# Nanobody substitutions against a NIPSNAP domain-containing protein

Target, a NIPSNAP domain-containing protein from Sphingomonadaceae: MIVEERNYSFAPADIGPFLAIYEKEGVHIAKRVLGNLLGYFRTEIGPDLNEIVHLWGFEDLNDRAVRRQALWADPEWRAFAARCPSPVRQRNRLLMPTAWSPIR

Starting nanobody (VHH), numbered sequentially rather than by an antibody scheme: QVQLVESGGGSVQAGGSLRLSCAASGYIDDDLTFGWFRQAPGKEREGVAALPLFSGSTYYADSVKGRFTVSLDNAKNTVYLQMNSLKPEDTALYYCAAEFMVLTGALDPEKYIYWGQGTQVTVSA

Predicted complex (target, then binder):
């Protein structure tokens, strides 16, 4: 399994509305299409309190490519994305679990 | 929603250089592919260069390979097309385009749904 960590930074006025519409409309689409939500977090203490961090598991890079293409081909997802507040910055990294990781 | 605004077009003599800019805003995600396209009068829109962010690869039409370079400034969410050794046949309206998860046909304009207004490039002999 590979793990994708995604980091979204928002303007202060936008993070609340984003999380609200994601909870109501986005999360069920993302879970169905991407298949393996490992965690979804808001920064409580840190250098950027308006940052979210979410983690997704995939079998490999090909599995990630197919599933993310399917996500953006989903008309419900596109409609949801069109209504979302936009992050001011997005970053990601792909991670390999260690042998002792409980997520592996 | 992704918004794209091109700039940097103009007139130049053959052999000259221009750099086009495409400022991207809205929902910017590493799943995006950015493409540069061009359309000369009376011709179909054709792919020039593409940059899928998720792979970091670059793609070029054979007619521009070695002369044009596509790049990204992450800090500014701006895609550039550096055009060197320009020829009169490079004269066209140049467009920036974007779409999520373009896995094949990165130079195919039918794969893209977000488009800029275009910037004119004119290369005189």

Every structure and binding outcome here was computed, and none was measured.

## Mutant 1: p.Tyr27Lys

Tyr27, in the binder's CDR1, lay against target Trp72 and made a backbone hydrogen bond to Ser86. With lysine there, computed binding was about unchanged, and the starting design remained the running best. Lys27 only grazed target Ala81, Cys84, Pro85 and Ser86, and binder Gly26 lost its own bond to Ser86. These CDR1 contacts appeared dispensable.

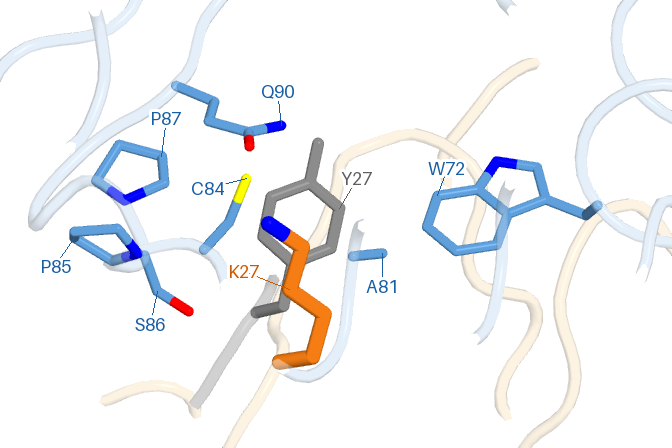
p.Tyr27Lys near target Trp72 and Ser86, with the old side chain gray, the new one orange and target residues blue. Only one of the repeated predictions is pictured each time, with dashes for its possible hydrogen bonds; the text counts only contacts that most of the models share.

## Mutant 2: p.Met101Ile + p.Leu103Ile

In CDR3, Met101 rested on the target's helical Ala65, Arg68 and Gln69, with a backbone hydrogen bond to Gln69, while Leu103 touched Ala65 and Gln69. The mutant was far less likely to bind, by the model, and had no reliable pose. Isoleucine kept both sites hydrophobic, so its branching near the backbone may have fitted poorly at one or both.

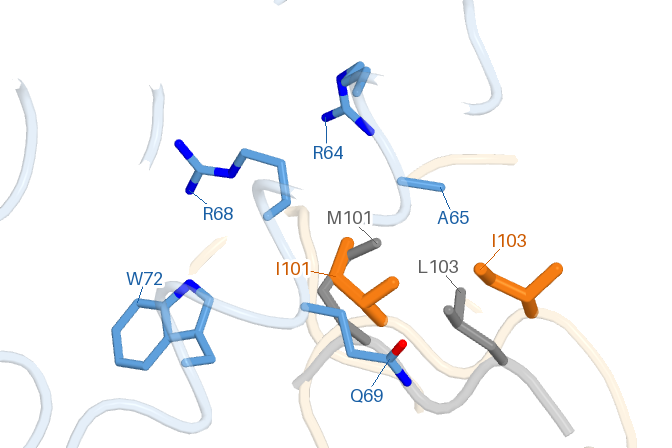
p.Met101Ile + p.Leu103Ile beside target Ala65, Arg68 and Gln69.

## Mutant 3: p.Asp29Tyr + p.Asp31Met

Asp29 of CDR1 formed a salt bridge with target Arg6 and touched Gln90. Asp31 paired with target Arg64 and Arg68, leaned on Arg68 and Trp72, and hydrogen-bonded to Trp72. Predicted affinity fell sharply, and the nanobody could not be placed with confidence. Removing two negative charges probably left this arginine cluster without partners.

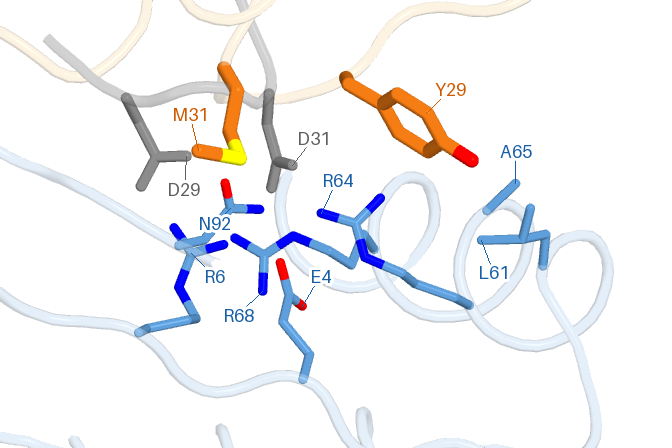
p.Asp29Tyr + p.Asp31Met with target Arg6, Arg64 and Arg68.

## Mutant 4: p.Asp29Thr + p.Asp30Arg + p.Leu103Tyr

Binder Asp29 bridged to target Arg6, its neighbor Asp30 brushed Gln90, Arg91 and Asn92, and Leu103 sat on Ala65 and Gln69. Computed binding went down, with no dependable pose. Making CDR1 more positive beside target arginines was a plausible cause, although the bulkier Tyr103 could also have contributed.

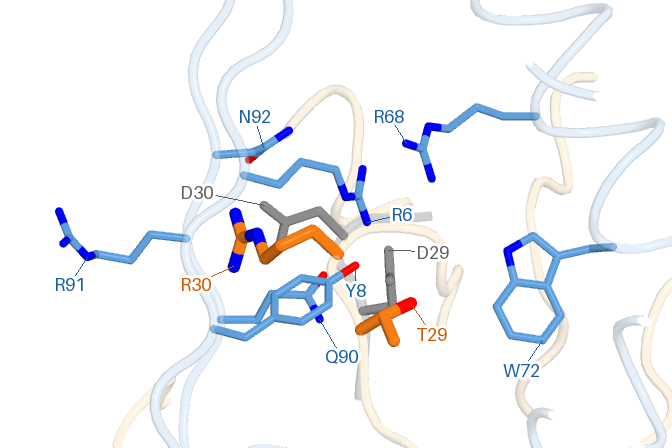
p.Asp29Thr and p.Asp30Arg near target Arg6, Gln90, Arg91 and Asn92.

## Mutant 5: p.Ile28Thr + p.Glu99Gln + p.Tyr114Asp

Ile28 of CDR1 lightly touched target Gln90. In CDR3, Glu99 formed a salt bridge with target Arg78, which Tyr114 also skimmed. The combination was predicted to destabilize the complex, and its placement was uncertain. Neutral glutamine could not keep the salt bridge, a likely cost that could not be separated from the other substitutions.

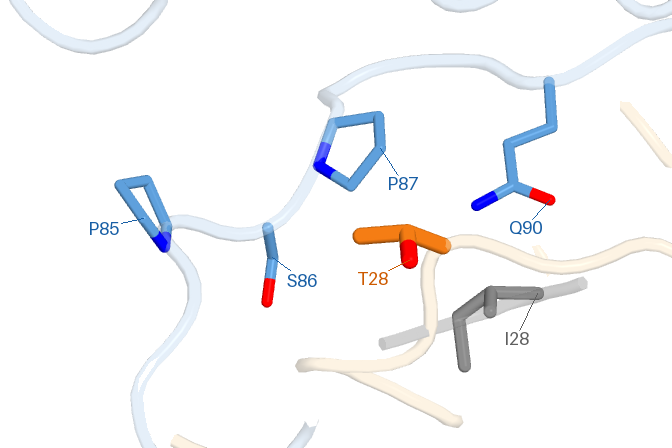
p.Ile28Thr laid onto the earlier design's pose, near target Ser86, Pro87 and Gln90.

## Mutant 6: p.Asp31Leu

This substitution changed only the CDR1 aspartate that engaged target Arg64, Arg68 and Trp72. Computed binding dropped steeply, and no trustworthy pose emerged. Leucine resembles aspartate in shape but offers neither charge nor a side-chain hydrogen bond, suggesting that the site depended on the carboxylate.

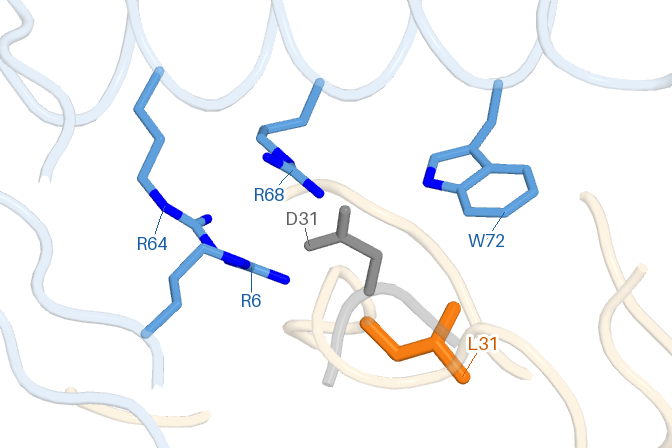
p.Asp31Leu among target Arg6, Arg64, Arg68 and Trp72.

## Mutant 7: p.Phe100Leu

Phe100 of CDR3 lay against target Trp72. With leucine, the nanobody was much less likely to bind, by the model, and its position was unresolved. The tryptophan seemed to need a broad aromatic partner, which a smaller aliphatic side chain could not imitate.

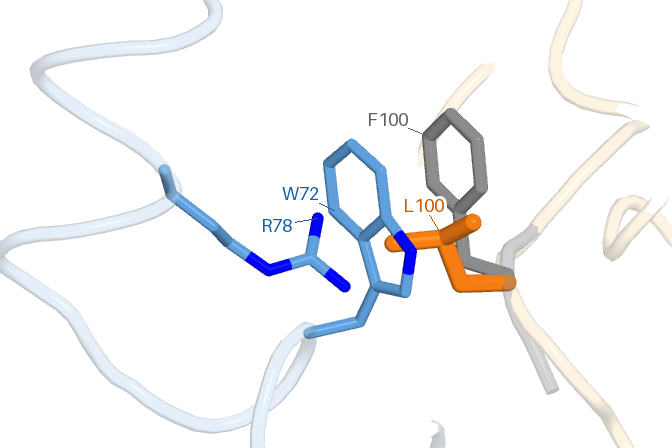
p.Phe100Leu laid onto the earlier design's pose, with target Trp72 and Arg78.

## Mutant 8: p.Tyr27Phe + p.Asp30Gly

Binder Tyr27 contacted target Trp72 and Ser86, while Asp30 had only glancing contact with Gln90, Arg91 and Asn92. Predicted affinity held roughly level, so the starting design stayed the running best. Phe27 kept the backbone bond to Ser86 and nestled against target Tyr8, Trp72 and Pro87. Gly30 just reached Gln90, and binder Asp31 lost its packing against Trp72. Neither the hydroxyl at 27 nor the charge at 30 seemed essential here.

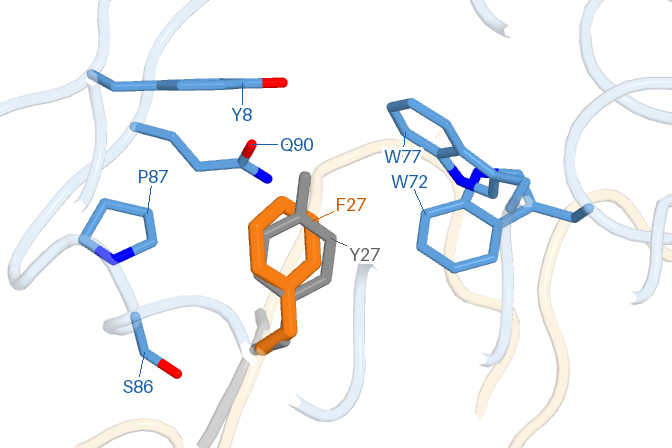
p.Tyr27Phe with target Tyr8, Trp72, Ser86 and Pro87.

## Mutant 9: p.Phe100Tyr

This substitution added a hydroxyl to the CDR3 ring resting on target Trp72. Predicted affinity rose, and the mutant became the running best, carrying Tyr100 forward.

Tyr100 still lay on Trp72, but CDR1 contacts shifted. Binder Tyr27 gained target Ala81 and lost its backbone bond to Ser86, Asp29 reached Trp72, and Asp30 gained a backbone hydrogen bond to Gln90. No partner for the hydroxyl was evident, so the benefit may have come from a reseating of the loops around the retained ring.

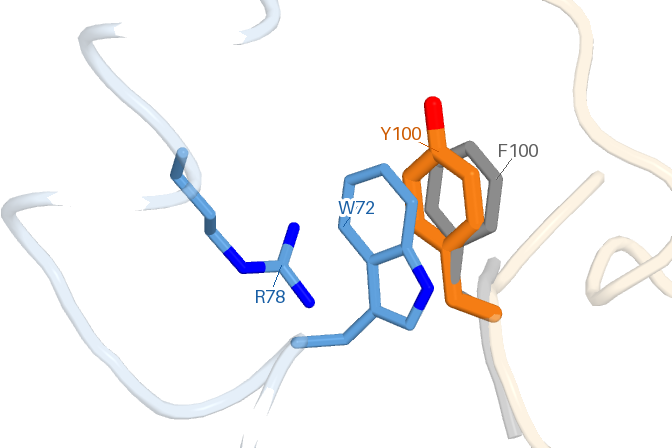
p.Phe100Tyr beside target Trp72 and Arg78.

## Mutant 10: p.Asp30Thr + p.Tyr100Glu

In the running best, Asp30 touched and hydrogen-bonded to target Gln90 (through the backbone) and Asn92, and Tyr100 met Trp72. The pair was predicted to destabilize the complex severely, leaving no credible pose. Loss of the ring was the likelier cause, given the leucine result at 100, but Thr30 was not tested alone.

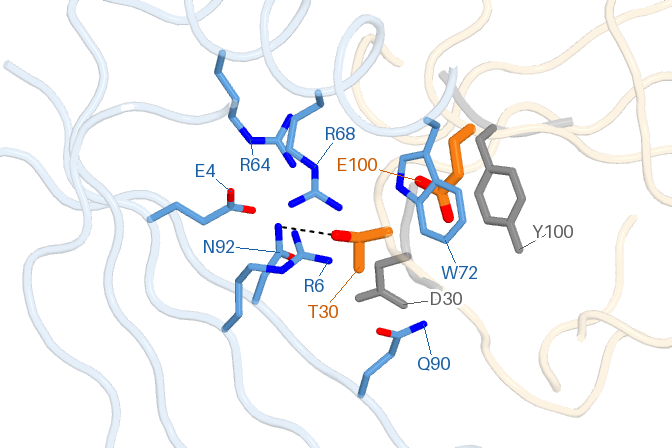
p.Asp30Thr + p.Tyr100Glu with target Trp72, Gln90 and Asn92.

## Mutant 11: p.Tyr100Phe + p.Met101Phe + p.Leu103Ile

These CDR3 residues covered a target helix, with Tyr100 on Trp72, Met101 on Ala65, Arg68 and Gln69, and Leu103 on Ala65 and Gln69. Computed binding went far down, and the model found no convincing arrangement. Phe100 had supported a pose in the starting design, so suspicion fell mainly on the rigid ring at 101, the branching at 103, or both.

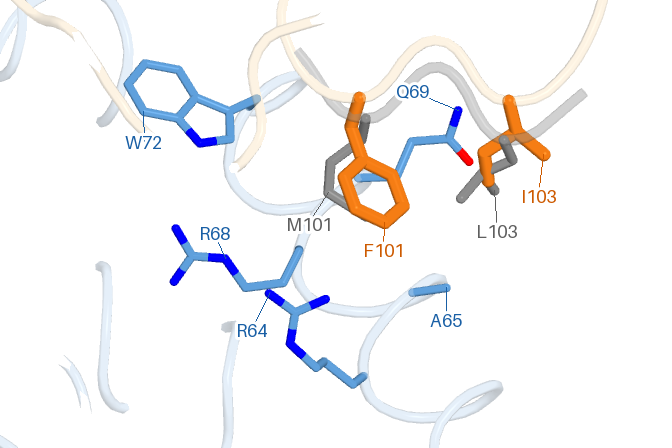
p.Met101Phe and p.Leu103Ile beside target Ala65, Arg68, Gln69 and Trp72.

## Mutant 12: p.Met101Gly + p.Leu103Ile

Binder Met101 and Leu103 shared target Ala65 and Gln69, with Met101 also reaching Arg68. The model made this mutant far less likely to bind and gave it no secure pose. Glycine removed a packing side chain and may have loosened the loop. However, Ile103 had accompanied isoleucine, phenylalanine and glycine at 101, and could itself have explained each decline.

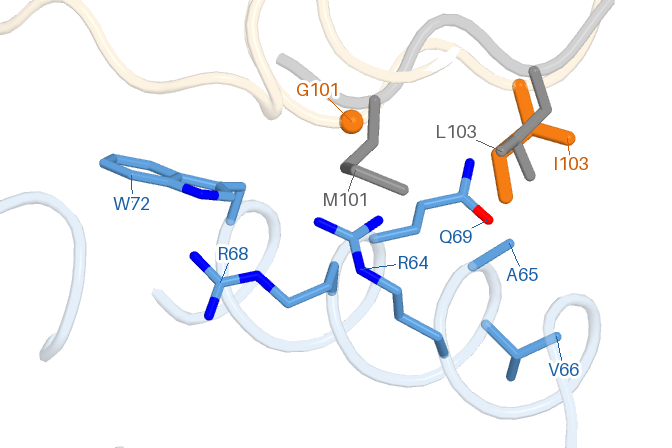
p.Met101Gly + p.Leu103Ile near target Ala65, Arg68 and Gln69.

## Mutant 13: p.Glu99Lys

Glu99 of CDR3 held the salt bridge to target Arg78. When its charge was reversed, predicted affinity plunged and the pose became unreliable. Lysine presumably replaced attraction with repulsion, consistent with the decline in the mutant containing neutral Gln99.

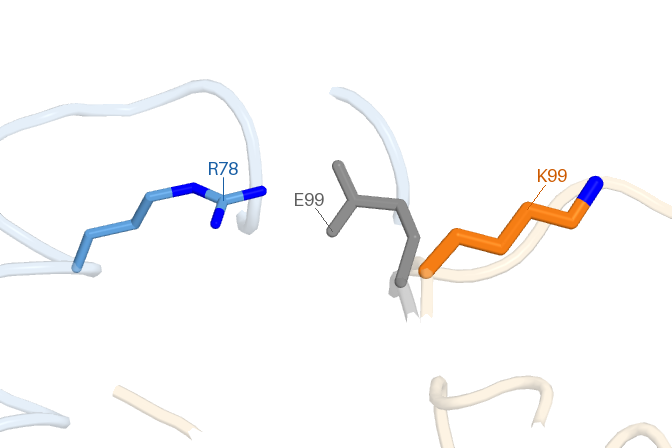
p.Glu99Lys laid onto the earlier design's pose, with target Arg78.

## Mutant 14: p.Met101Gln + p.Leu103Asn

Polar amides replaced the two CDR3 side chains covering target Ala65, Arg68 and Gln69. Computed binding went down, although a pose persisted. Gln101 still lay along Arg68 and Gln69 but lost Ala65 and the backbone bond, and Asn103 only brushed Ala65 and Gln69. Binder Gln1 also left target Ala82, while Ile28 and Asp30 lost hydrogen bonds to Gln90 and Asn92, respectively. Similar shapes may have preserved the docking while polarity weakened the packing.

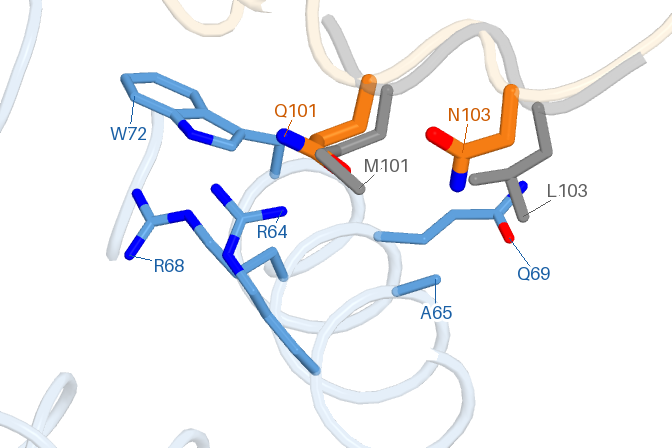
p.Met101Gln + p.Leu103Asn with target Ala65, Arg68 and Gln69.

## Mutant 15: p.Pro52Ile + p.Phe54Asp

In CDR2, Pro52 had no consistent target contact, and Phe54 rested against target Arg64 and Asn92. The pair was predicted to stabilize the complex, making this the running best.

Asp54 formed a salt bridge with Arg64, while binder Asp31 lost its own, and Ile52 made no lasting contact. Binder Tyr27 gained target Pro85 and Ser86, but Asp29 left Trp72 and Asp30 lost its bond to Asn92. Either the new charge pair or a loop reshaped by removing proline could have helped.

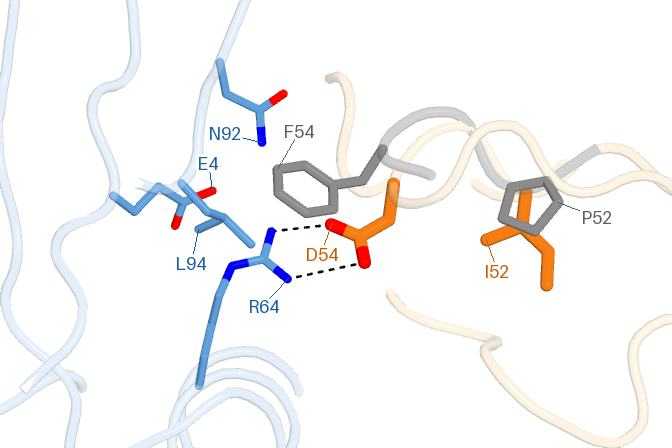
p.Pro52Ile + p.Phe54Asp near target Arg64, Asn92 and Leu94.

## Mutant 16: p.Leu53Val + p.Asp54Phe + p.Gly56Arg

Leu53 and Gly56 of CDR2 had no persistent target contacts, while Asp54 paired with target Arg64. Computed binding went up, and this mutant, which retained Ile52 and Tyr100, became the running best.

The restored Phe54 lay against Arg64, so a salt bridge at 54 was apparently optional. Binder Tyr27 moved from target Trp72 and Cys84 to the strand residues Val88 and Arg89 and hydrogen-bonded to the Gln90 backbone, while Gly26 lost its bond to Ser86. Val53 and Arg56 made no steady contact, leaving the gain without a direct explanation.

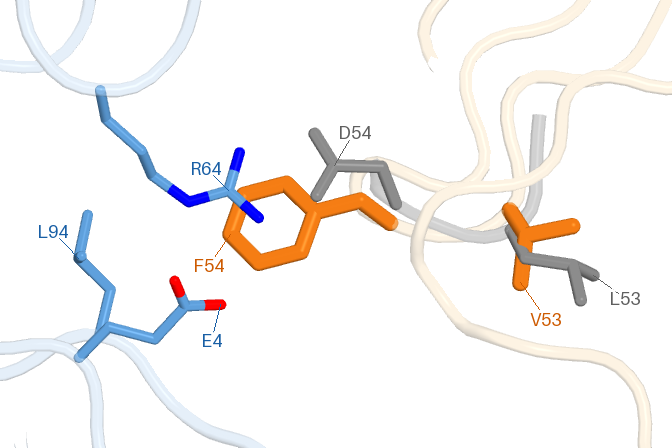
p.Leu53Val and p.Asp54Phe near target Glu4, Arg64 and Leu94.

## Mutant 17: p.Asp31Ile

In the running best, Asp31 formed salt bridges with target Arg6, Arg64 and Arg68 and hydrogen-bonded to Trp72. With isoleucine, predicted affinity fell drastically and no pose was well supported. As with leucine, a hydrophobic side chain evidently could not satisfy the clustered arginines.

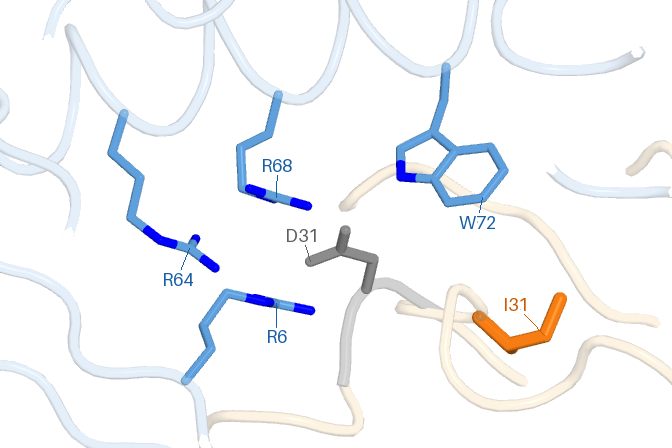
p.Asp31Ile laid onto the earlier design's pose, among target Arg6, Arg64, Arg68 and Trp72.

## The final design

Mutant 16 was the overall best, differing from the start by p.Pro52Ile + p.Leu53Val + p.Gly56Arg + p.Phe100Tyr. It was far more likely to bind than the start, by the model, although its interface was predicted with only moderate confidence.

Final sequence: QVQLVESGGGSVQAGGSLRLSCAASGYIDDDLTFGWFRQAPGKEREGVAALIVFSRSTYYADSVKGRFTVSLDNAKNTVYLQMNSLKPEDTALYYCAAEYMVLTGALDPEKYIYWGQGTQVTVSA

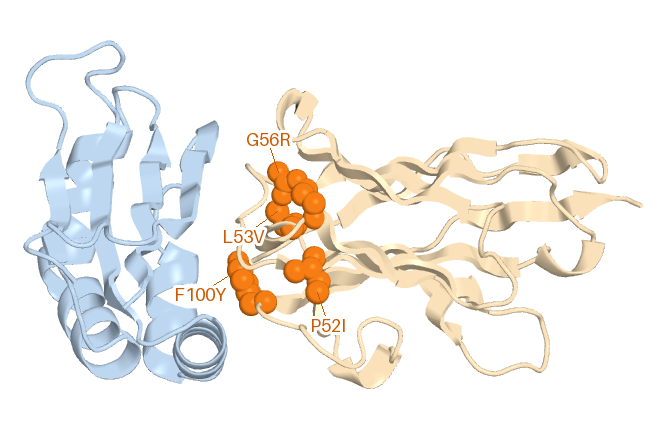
The final complex, with the target pale blue, the binder pale orange and side chains that differ from the start as orange spheres.

## What this target wants from a binder

The predictions favored acidic binder residues facing the target's arginines. The clearest cases were Asp31, among target Arg6, Arg64 and Arg68, and Glu99, opposite Arg78. Asp29 also paired with Arg6, though it was never changed alone.

They also favored an aromatic ring at binder position 100 against target Trp72, with tyrosine ahead of phenylalanine. Met101 and Leu103 suited the helical patch at target Ala65, Arg68 and Gln69, where every joint replacement lowered computed binding.

Binder positions 27, 30 and 54 were more accommodating, with either phenylalanine or aspartate at 54 able to meet target Arg64. The CDR2 substitutions at 52, 53 and 56 came in favorable combinations, but none earned individual credit. The predictions argued against hydrophobic residues at 31, positive charge at 99, loss of the ring at 100, and swapping the 101 and 103 pair for polar residues or combinations containing Ile103.